Minibinder edits against a Streptomyces histidine kinase-like ATPase domain

The binder covers a largely hydrophobic beta-sheet face, along with one strand edge and the neighboring loops, of a histidine kinase-like ATPase domain-containing protein from Streptomyces. All structures and outcomes here come from model predictions, and none from experiment.

Target sequence: MTNLLEAASPDARSMAQSGPGQLLIELDLSAKSIHHAKTIAMENVRLWGLDELAPDIGLSVAELLTNVMRHAAPAVEDGGLKAGHCLVQRVAGGVVVVVHDDDPGLPQERDADPDSVDGRGLILVRALAANVIVVPSPTGKDIVAVFMSPGPAAP

Starting binder, the first lead: SLSEEALEEIVDFYVREGLVNVKNEAEYRLVVEALRRRFEERGLTLEEAREVARRIVEEVKRRRAQ

Predicted complex (target, then binder):
Amino acid sequence: MTNLLEAASPDARSMAQSGPGQLLIELDLSAKSIHHAKTIAMENVRLWGLDELAPDIGLSVAELLTNVMRHAAPAVEDGGLKAGHCLVQRVAGGVVVVVHDDDPGLPQERDADPDSVDGRGLILVRALAANVIVVPSPTGKDIVAVFMSPGPAAP
Amino acid sequence: SLSEEALEEIVDFYVREGLVNVKNEAEYRLVVEALRRRFEERGLTLEEAREVARRIVEEVKRRRAQ
């Protein structure tokens, strides 16, 4: 198991656990940490032999975590960063990305302003992923993005 | 154990709120697998999680066919 967050940012909160076909990242959300999570996700997906999915997965991880960060920013008191949680799993037929959001509000597929970055966050992920699923939980919700691997020709 | 009434309420909620949208048959099994993992992680048994996941996706597909 590789703990990438402890190696990169040991002082806050940290766990990046990498196992066979699984990557779990917990981070204090910031533009920098989100960039690191994107990079780590892309690297692990490539290590799994799924290079063709890595760009879309990386961008989706960044968009989902950014969305979580921005939803919390107005409510977060000075001096605190919102905790982020991202799971990337290789499964039969593809990859599943799970980002936790402690905001229980269900996402709208349409924002009031289509030119808004906030209004395009989940819409962008839906364009990159084969599917996006919302799973409510006692602590908020999980946004689940599903990516299909190319057929069975994995040599 | 999950009652049939509770199961139907969960399925109706997911469909009503648009929490799952299956656009093509190729993604069906992967979406079911993703949902199952989430439900199982939340404490449902494997059989309960599979049943809820399958019924959500089947109902979404059924409504799209109409």

The 66-residue binder meets the target through helix 1, helix 2 and the loop between them. That loop hydrogen-bonds backbone to backbone with target V134, while helix 2 lies across the sheet. Edits are always to the binder, and every residue numbered above 66 belongs to the target.

Candidate 1. F13->M + E17->S changes helix 1, where F13 rests on target P136 and E17 on L106. Versus the current lead, it is predicted to bind far worse. The model cannot place the binder with confidence. Losing an aromatic ring and shortening its neighbor may leave these target loop residues poorly covered.

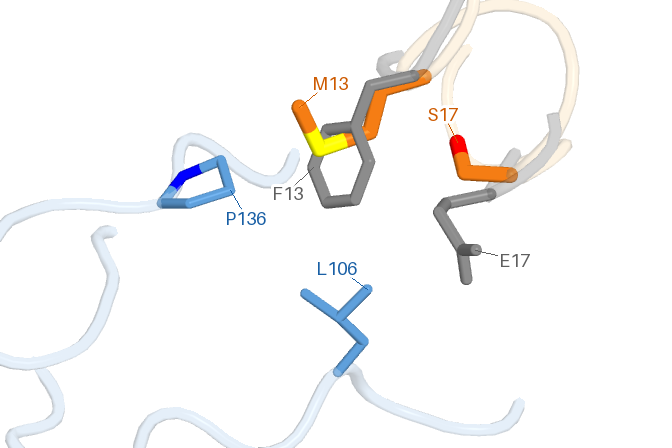
F13->M + E17->S laid onto the lead's pose by target L106 and P136, with old side chains gray, new ones orange and target residues blue. Each close-up shows one of several predicted models, with close polar atoms joined by dashes; the text counts only contacts that most of the models share.

Candidate 2. V22->E + L30->Y alters a loop valine that grazes target N131 and a helix 2 leucine lying against V146 and M148. The pair is strongly unfavorable for predicted binding, and no reliable pose emerges. Tyrosine may be too bulky for this spot on the sheet, though the new loop charge could also contribute.

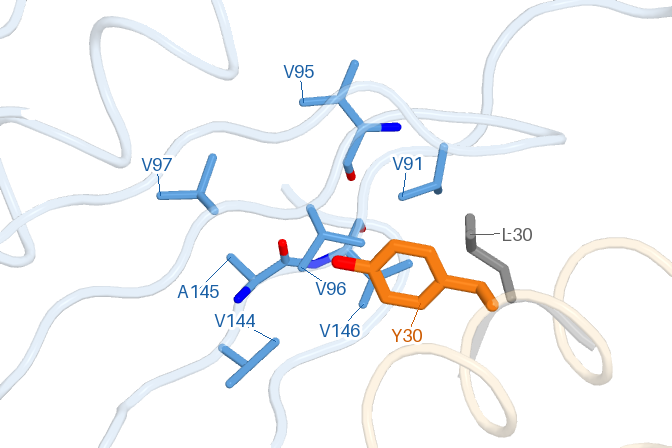
L30->Y laid onto the lead's pose, near target V91, V96, V144 and V146.

Candidate 3. E17->R + L35->Q replaces the side chains touching target L106 and I133, respectively. If these edits are applied, binding is expected to drop sharply. The binder's position becomes uncertain. Glutamine would bring a polar amide to a hydrophobic contact, but its effect cannot be separated from the charge reversal at 17.

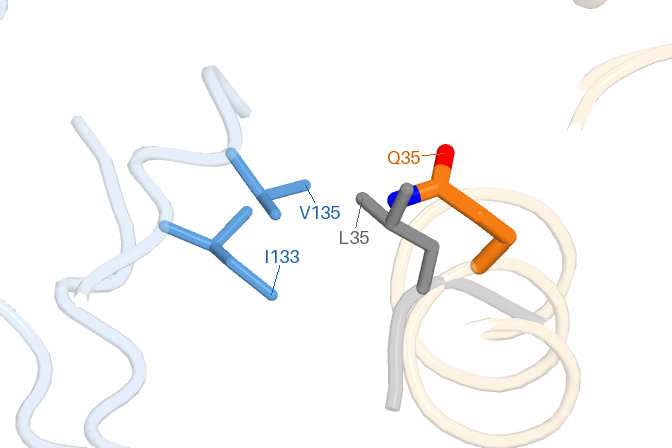
L35->Q laid onto the lead's pose, beside target I133 and V135.

Candidate 4. E27->Q + V31->I acts early in helix 2, where E27 hydrogen-bonds to target N131 and V31 touches N131 and I133. Against the current lead, modelled binding is better, and both edits carry forward. Q27 keeps the N131 bond and adds one to the backbone of A130, plausibly because an amide can donate a hydrogen bond where a carboxylate cannot. I31 keeps the same partners and may fill the space more fully. Either edit could account for the gain.

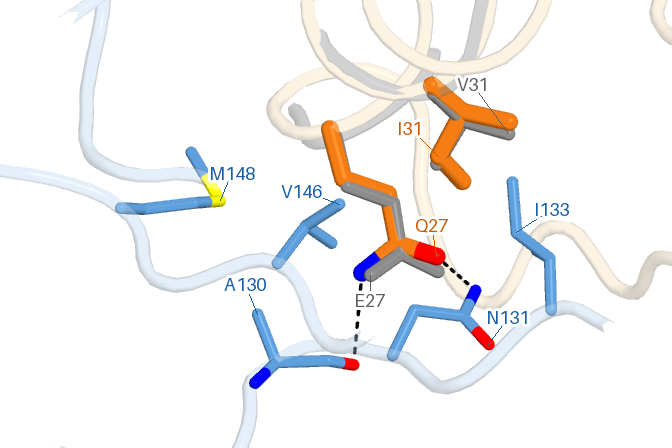
E27->Q + V31->I with target A130, N131, I133, V146 and M148.

Candidate 5. I31->V + R38->E restores the valine by target N131 and I133, and replaces an arginine that lies over V98, V135 and V144 and forms a salt bridge with D142. The combination is computed to be unfavorable for binding. V31 loses touch with N131, and E38 leaves V98 and puts a negative charge beside D142. Repulsion is a likely cost, and new contacts elsewhere, including a hydrogen bond from binder R37 to Q89, do not make up the loss.

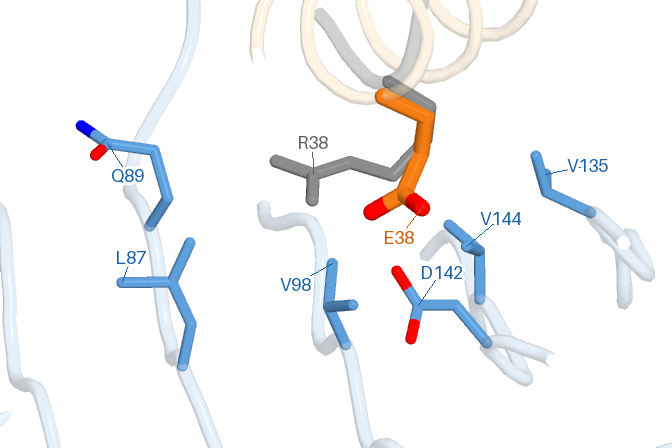
R38->E among target V98, V135, D142 and V144.

Candidate 6. A34->F + E41->M changes an alanine sitting on target V96 and a glutamate close to the like-charged D142. With these edits, predicted binding goes down steeply, and no dependable pose is found. Removing a repulsion ought to help, so the likelier problem is a large ring where helix 2 runs close to the sheet.

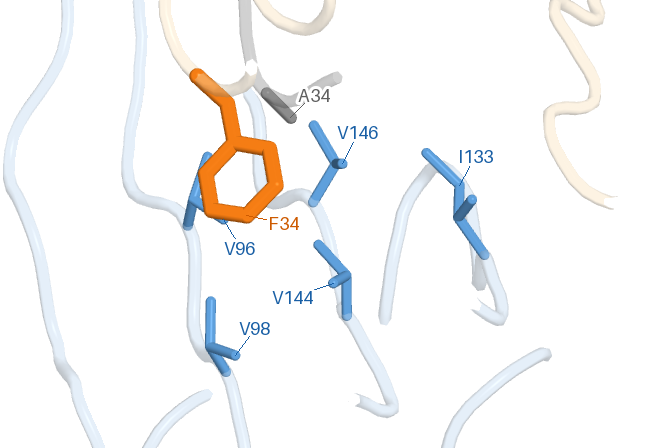
A34->F facing target V96, V98, I133, V144 and V146.

Candidate 7. A34->E + R42->K again replaces the alanine on target V96, along with an arginine that only brushes P136 in the current lead. The model expects far worse binding than the lead's. The binder shifts, bringing E34 against the like-charged D142 and K42 against P138 and T139. The loop loses its backbone hydrogen bonds to V134 and A130. A larger, charged residue at 34 probably cannot occupy alanine's hydrophobic seat.

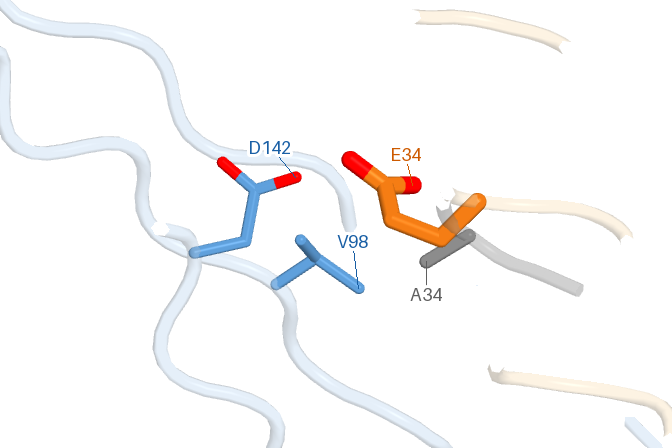
A34->E near target V98 and D142, with the old binder laid onto the new pose.

Candidate 8. N21->D changes a loop residue whose backbone hydrogen-bonds to target N131. This lone edit is predicted to be highly unfavorable for binding, leaving no trustworthy pose. A backbone bond could in principle survive the swap, so the contacts do not explain the result. The neutral amide may help shape the loop, or a charge may be poorly tolerated here.

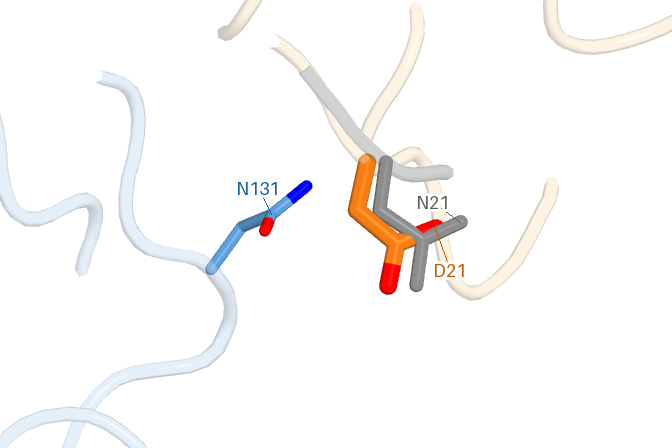
N21->D beside target N131.

Candidate 9. E17->L + R37->K alters a glutamate in light contact with target L106 and Q108, and an arginine resting on V91. If both are applied, computed binding falls a long way. The model settles on no clear placement. Leucine looks suited to L106 and lysine keeps the positive charge, so the contacts offer little explanation.

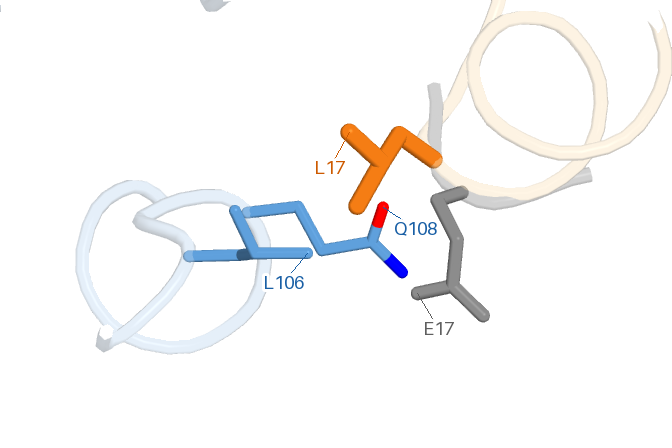
E17->L laid onto the lead's pose, by target L106 and Q108.

Candidate 10. K23->H + R37->Q replaces a loop lysine that hydrogen-bonds to the backbone of target A130, and the arginine on V91. Relative to the current lead, it is predicted to bind much worse. H23 makes no lasting contact and Q37 only skims Q89, although binder L30 now reaches V91 and R38 lies against D142. Both new side chains may be too short to do the old ones' work.

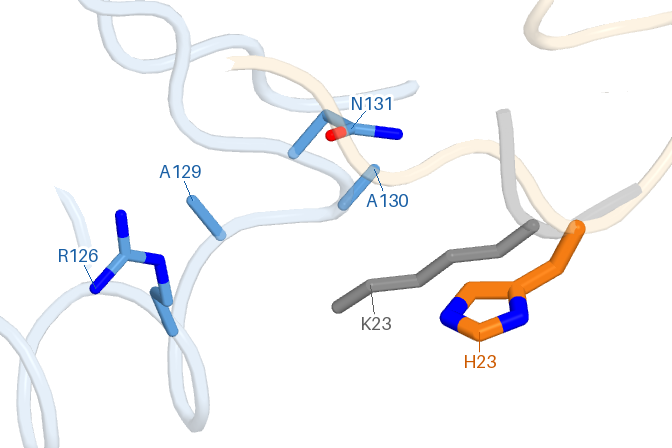
K23->H near target R126, A129, A130 and N131.

Candidate 11. L19->F + E33->M changes the loop leucine that nestles among target L106, V134 and P136 and pairs its backbone with V134, plus a glutamate at the fringe of V91. The pair is very unfavorable for modelled binding, with no convincing pose. Since E33 makes so little contact, a poor fit of the ring at 19 is the more plausible cause.

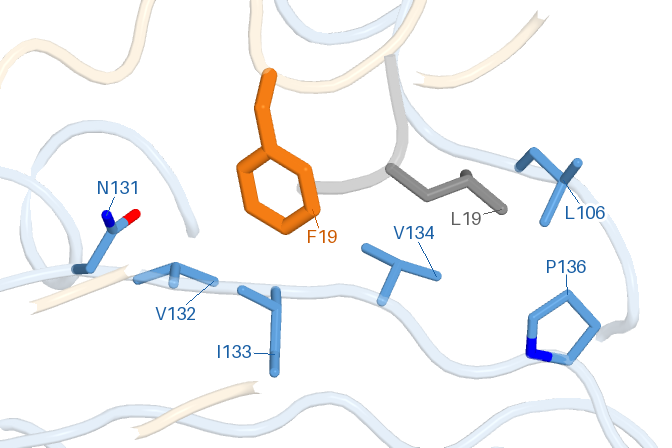
L19->F laid onto the lead's pose, among target L106, I133, V134 and P136.

Candidate 12. L30->M + R38->E replaces the leucine on target V146 and M148 and the arginine paired with D142. Applying them is expected to lower binding greatly, and the pose becomes unresolved. R38->E presumably sets acid against acid again. The loss exceeds that of candidate 5, which hints that the longer, flexible methionine adds a cost.

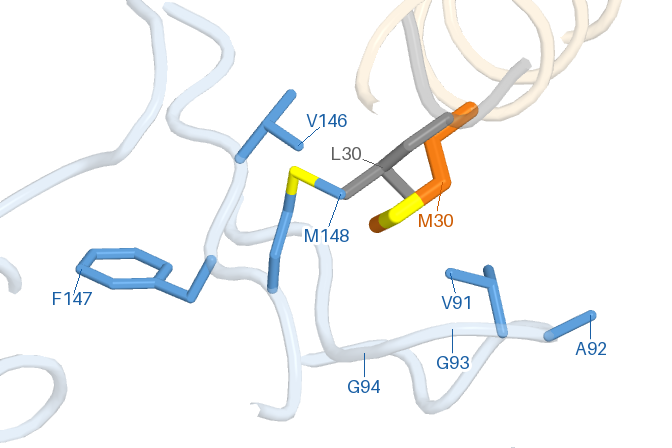
L30->M near target V91, G93, V146 and M148.

Candidate 13. L19->I + L30->I swaps two leucines for their isomer, one by target L106, V134 and P136, the other by V146 and M148. Versus the current lead, predicted binding is far worse. No pose is well supported. Hydrophobicity hardly changes, so shape probably matters: branching next to the backbone at 19 could disturb the pairing with V134, though position 30 may share the blame.

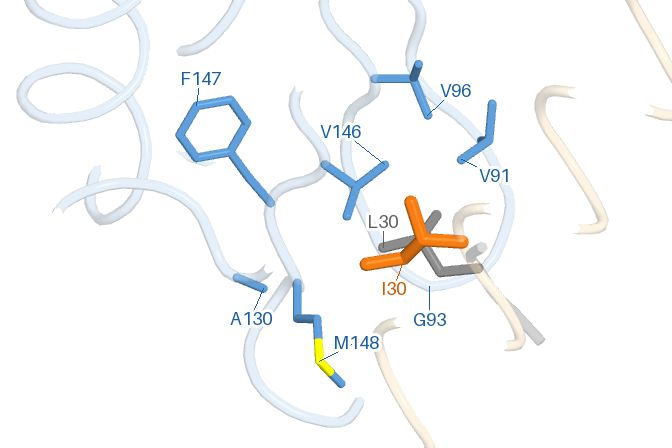
L30->I laid onto the lead's pose, near target V91, V96, V146 and M148.

Candidate 14. F13->Q + E41->M replaces a ring lightly touching target L106 and P136, and the glutamate near D142. These edits are markedly unfavorable for computed binding, and the binder has no assured position. F13 may support helix 1 more than its slight contacts suggest. However, E41->M also appears in candidate 6 and could be harmful itself.

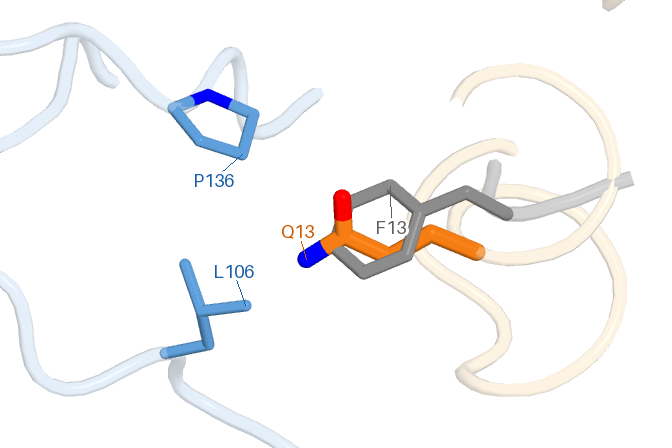
F13->Q beside target L106 and P136.

Candidate 15. A6->E + L30->V changes a helix 1 alanine with no regular target contact, and the leucine on target V146 and M148. With both applied, binding is predicted to go up, and this becomes the current lead. V30 keeps those partners and adds G93, while E6 stays off the interface. Packing lapses between binder Q27 and N131, A34 and V96, and L35 and I133. The compact valine may seat this end of the helix better, but an indirect contribution from E6 cannot be excluded.

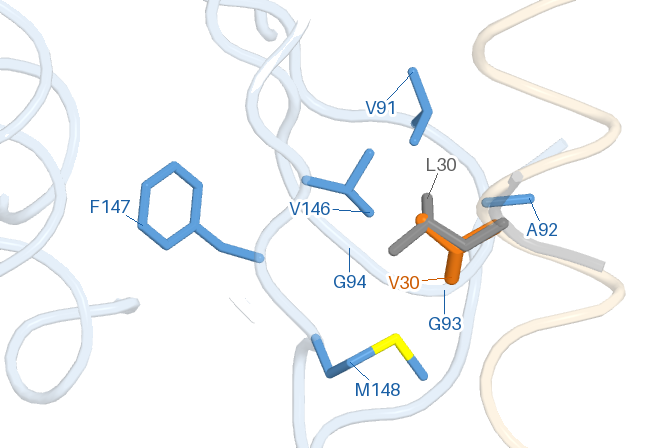
L30->V near target V91, G93, V146 and M148.

Candidate 16. Y28->A trims a helix 2 tyrosine that makes no sustained contact with the target. Compared with the current lead, it is modelled to bind better, and the edit is kept. A28 does not engage the target either, but neighboring Q27 now lies against target N131 and M148. The benefit appears indirect, perhaps because alanine favors the helix or lets it settle closer.

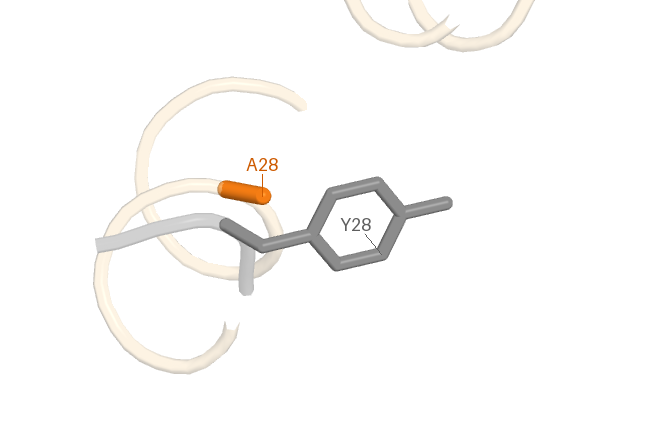
Y28->A, with no target residue close enough to be drawn.

Candidate 17. Y14->V + R42->G removes a tyrosine resting on target P136 and an arginine that hydrogen-bonds to the P136 backbone and touches S137. The pair is severely unfavorable for predicted binding, and the model finds no credible pose. Both edits probably strip contact from the same proline, and glycine may also loosen helix 2.

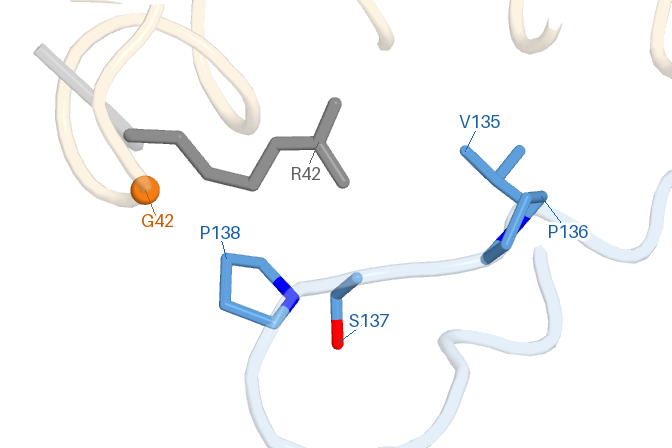
R42->G beside target V135, P136, S137 and P138.

Candidate 18. L19->T + I31->M changes the leucine among target L106, V134 and P136, and the isoleucine against N131 and I133. If they are applied, expected binding goes down heavily. The binder's placement is again in doubt. Threonine is smaller, more polar and branched near the backbone, so it likely fills leucine's niche poorly, while methionine's share is unknown.

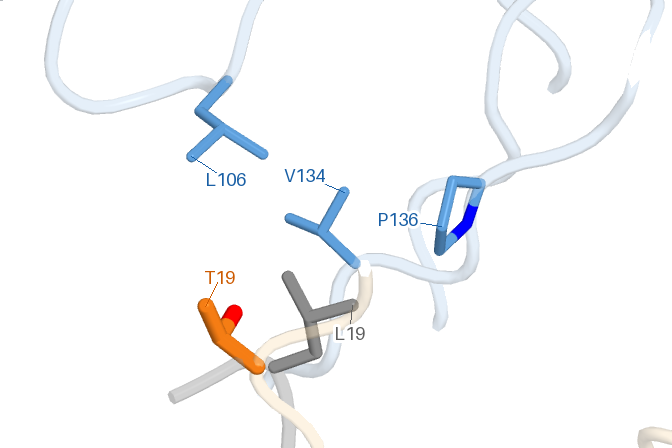
L19->T laid onto the lead's pose, by target L106, V134 and P136.

The best design overall is candidate 16, carrying A6->E + E27->Q + Y28->A + L30->V + V31->I. It is predicted to bind far better than the start, with a confidently modelled interface.

Final binder: SLSEEELEEIVDFYVREGLVNVKNEAQARVIVEALRRRFEERGLTLEEAREVARRIVEEVKRRRAQ

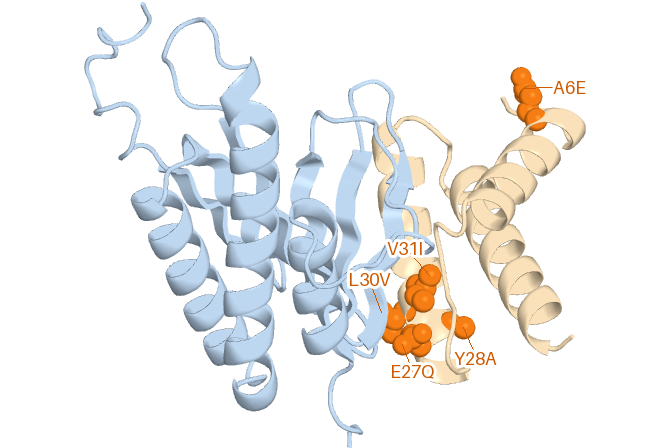
The whole final complex, with the target pale blue, the binder pale orange and side chains that differ from the start as orange spheres.

The predictions favor a binder whose loop holds the strand edge while helix 2 fits closely over the sheet. In the loop, they favor leucine at 19, backbone-paired with target V134, neutral asparagine at 21 and lysine at 23 reaching A130. Glutamine at 27 offers hydrogen bonds to A130 and N131, and alanine at 28 helps without touching the target.

Over the sheet, the favored side chains are modest and hydrophobic: valine at 30 by target G93, V146 and M148, isoleucine at 31 and leucine at 35 on I133, and alanine at 34 on V96. Long arginines cover the remainder, with 37 on Q89 and V91, 38 over the valines near acidic D142, and 42 at the P136 backbone. Binder F13, Y14 and E17 cover L106 and P136.

The predictions argue against aspartate at 21, acid at 38, bulk or charge at 34, large residues at 30, and replacing L19 or the helix 1 aromatics. Only the preferences at 21 and 28 rest on single edits, and the rest are inferred from paired edits and modelled contacts.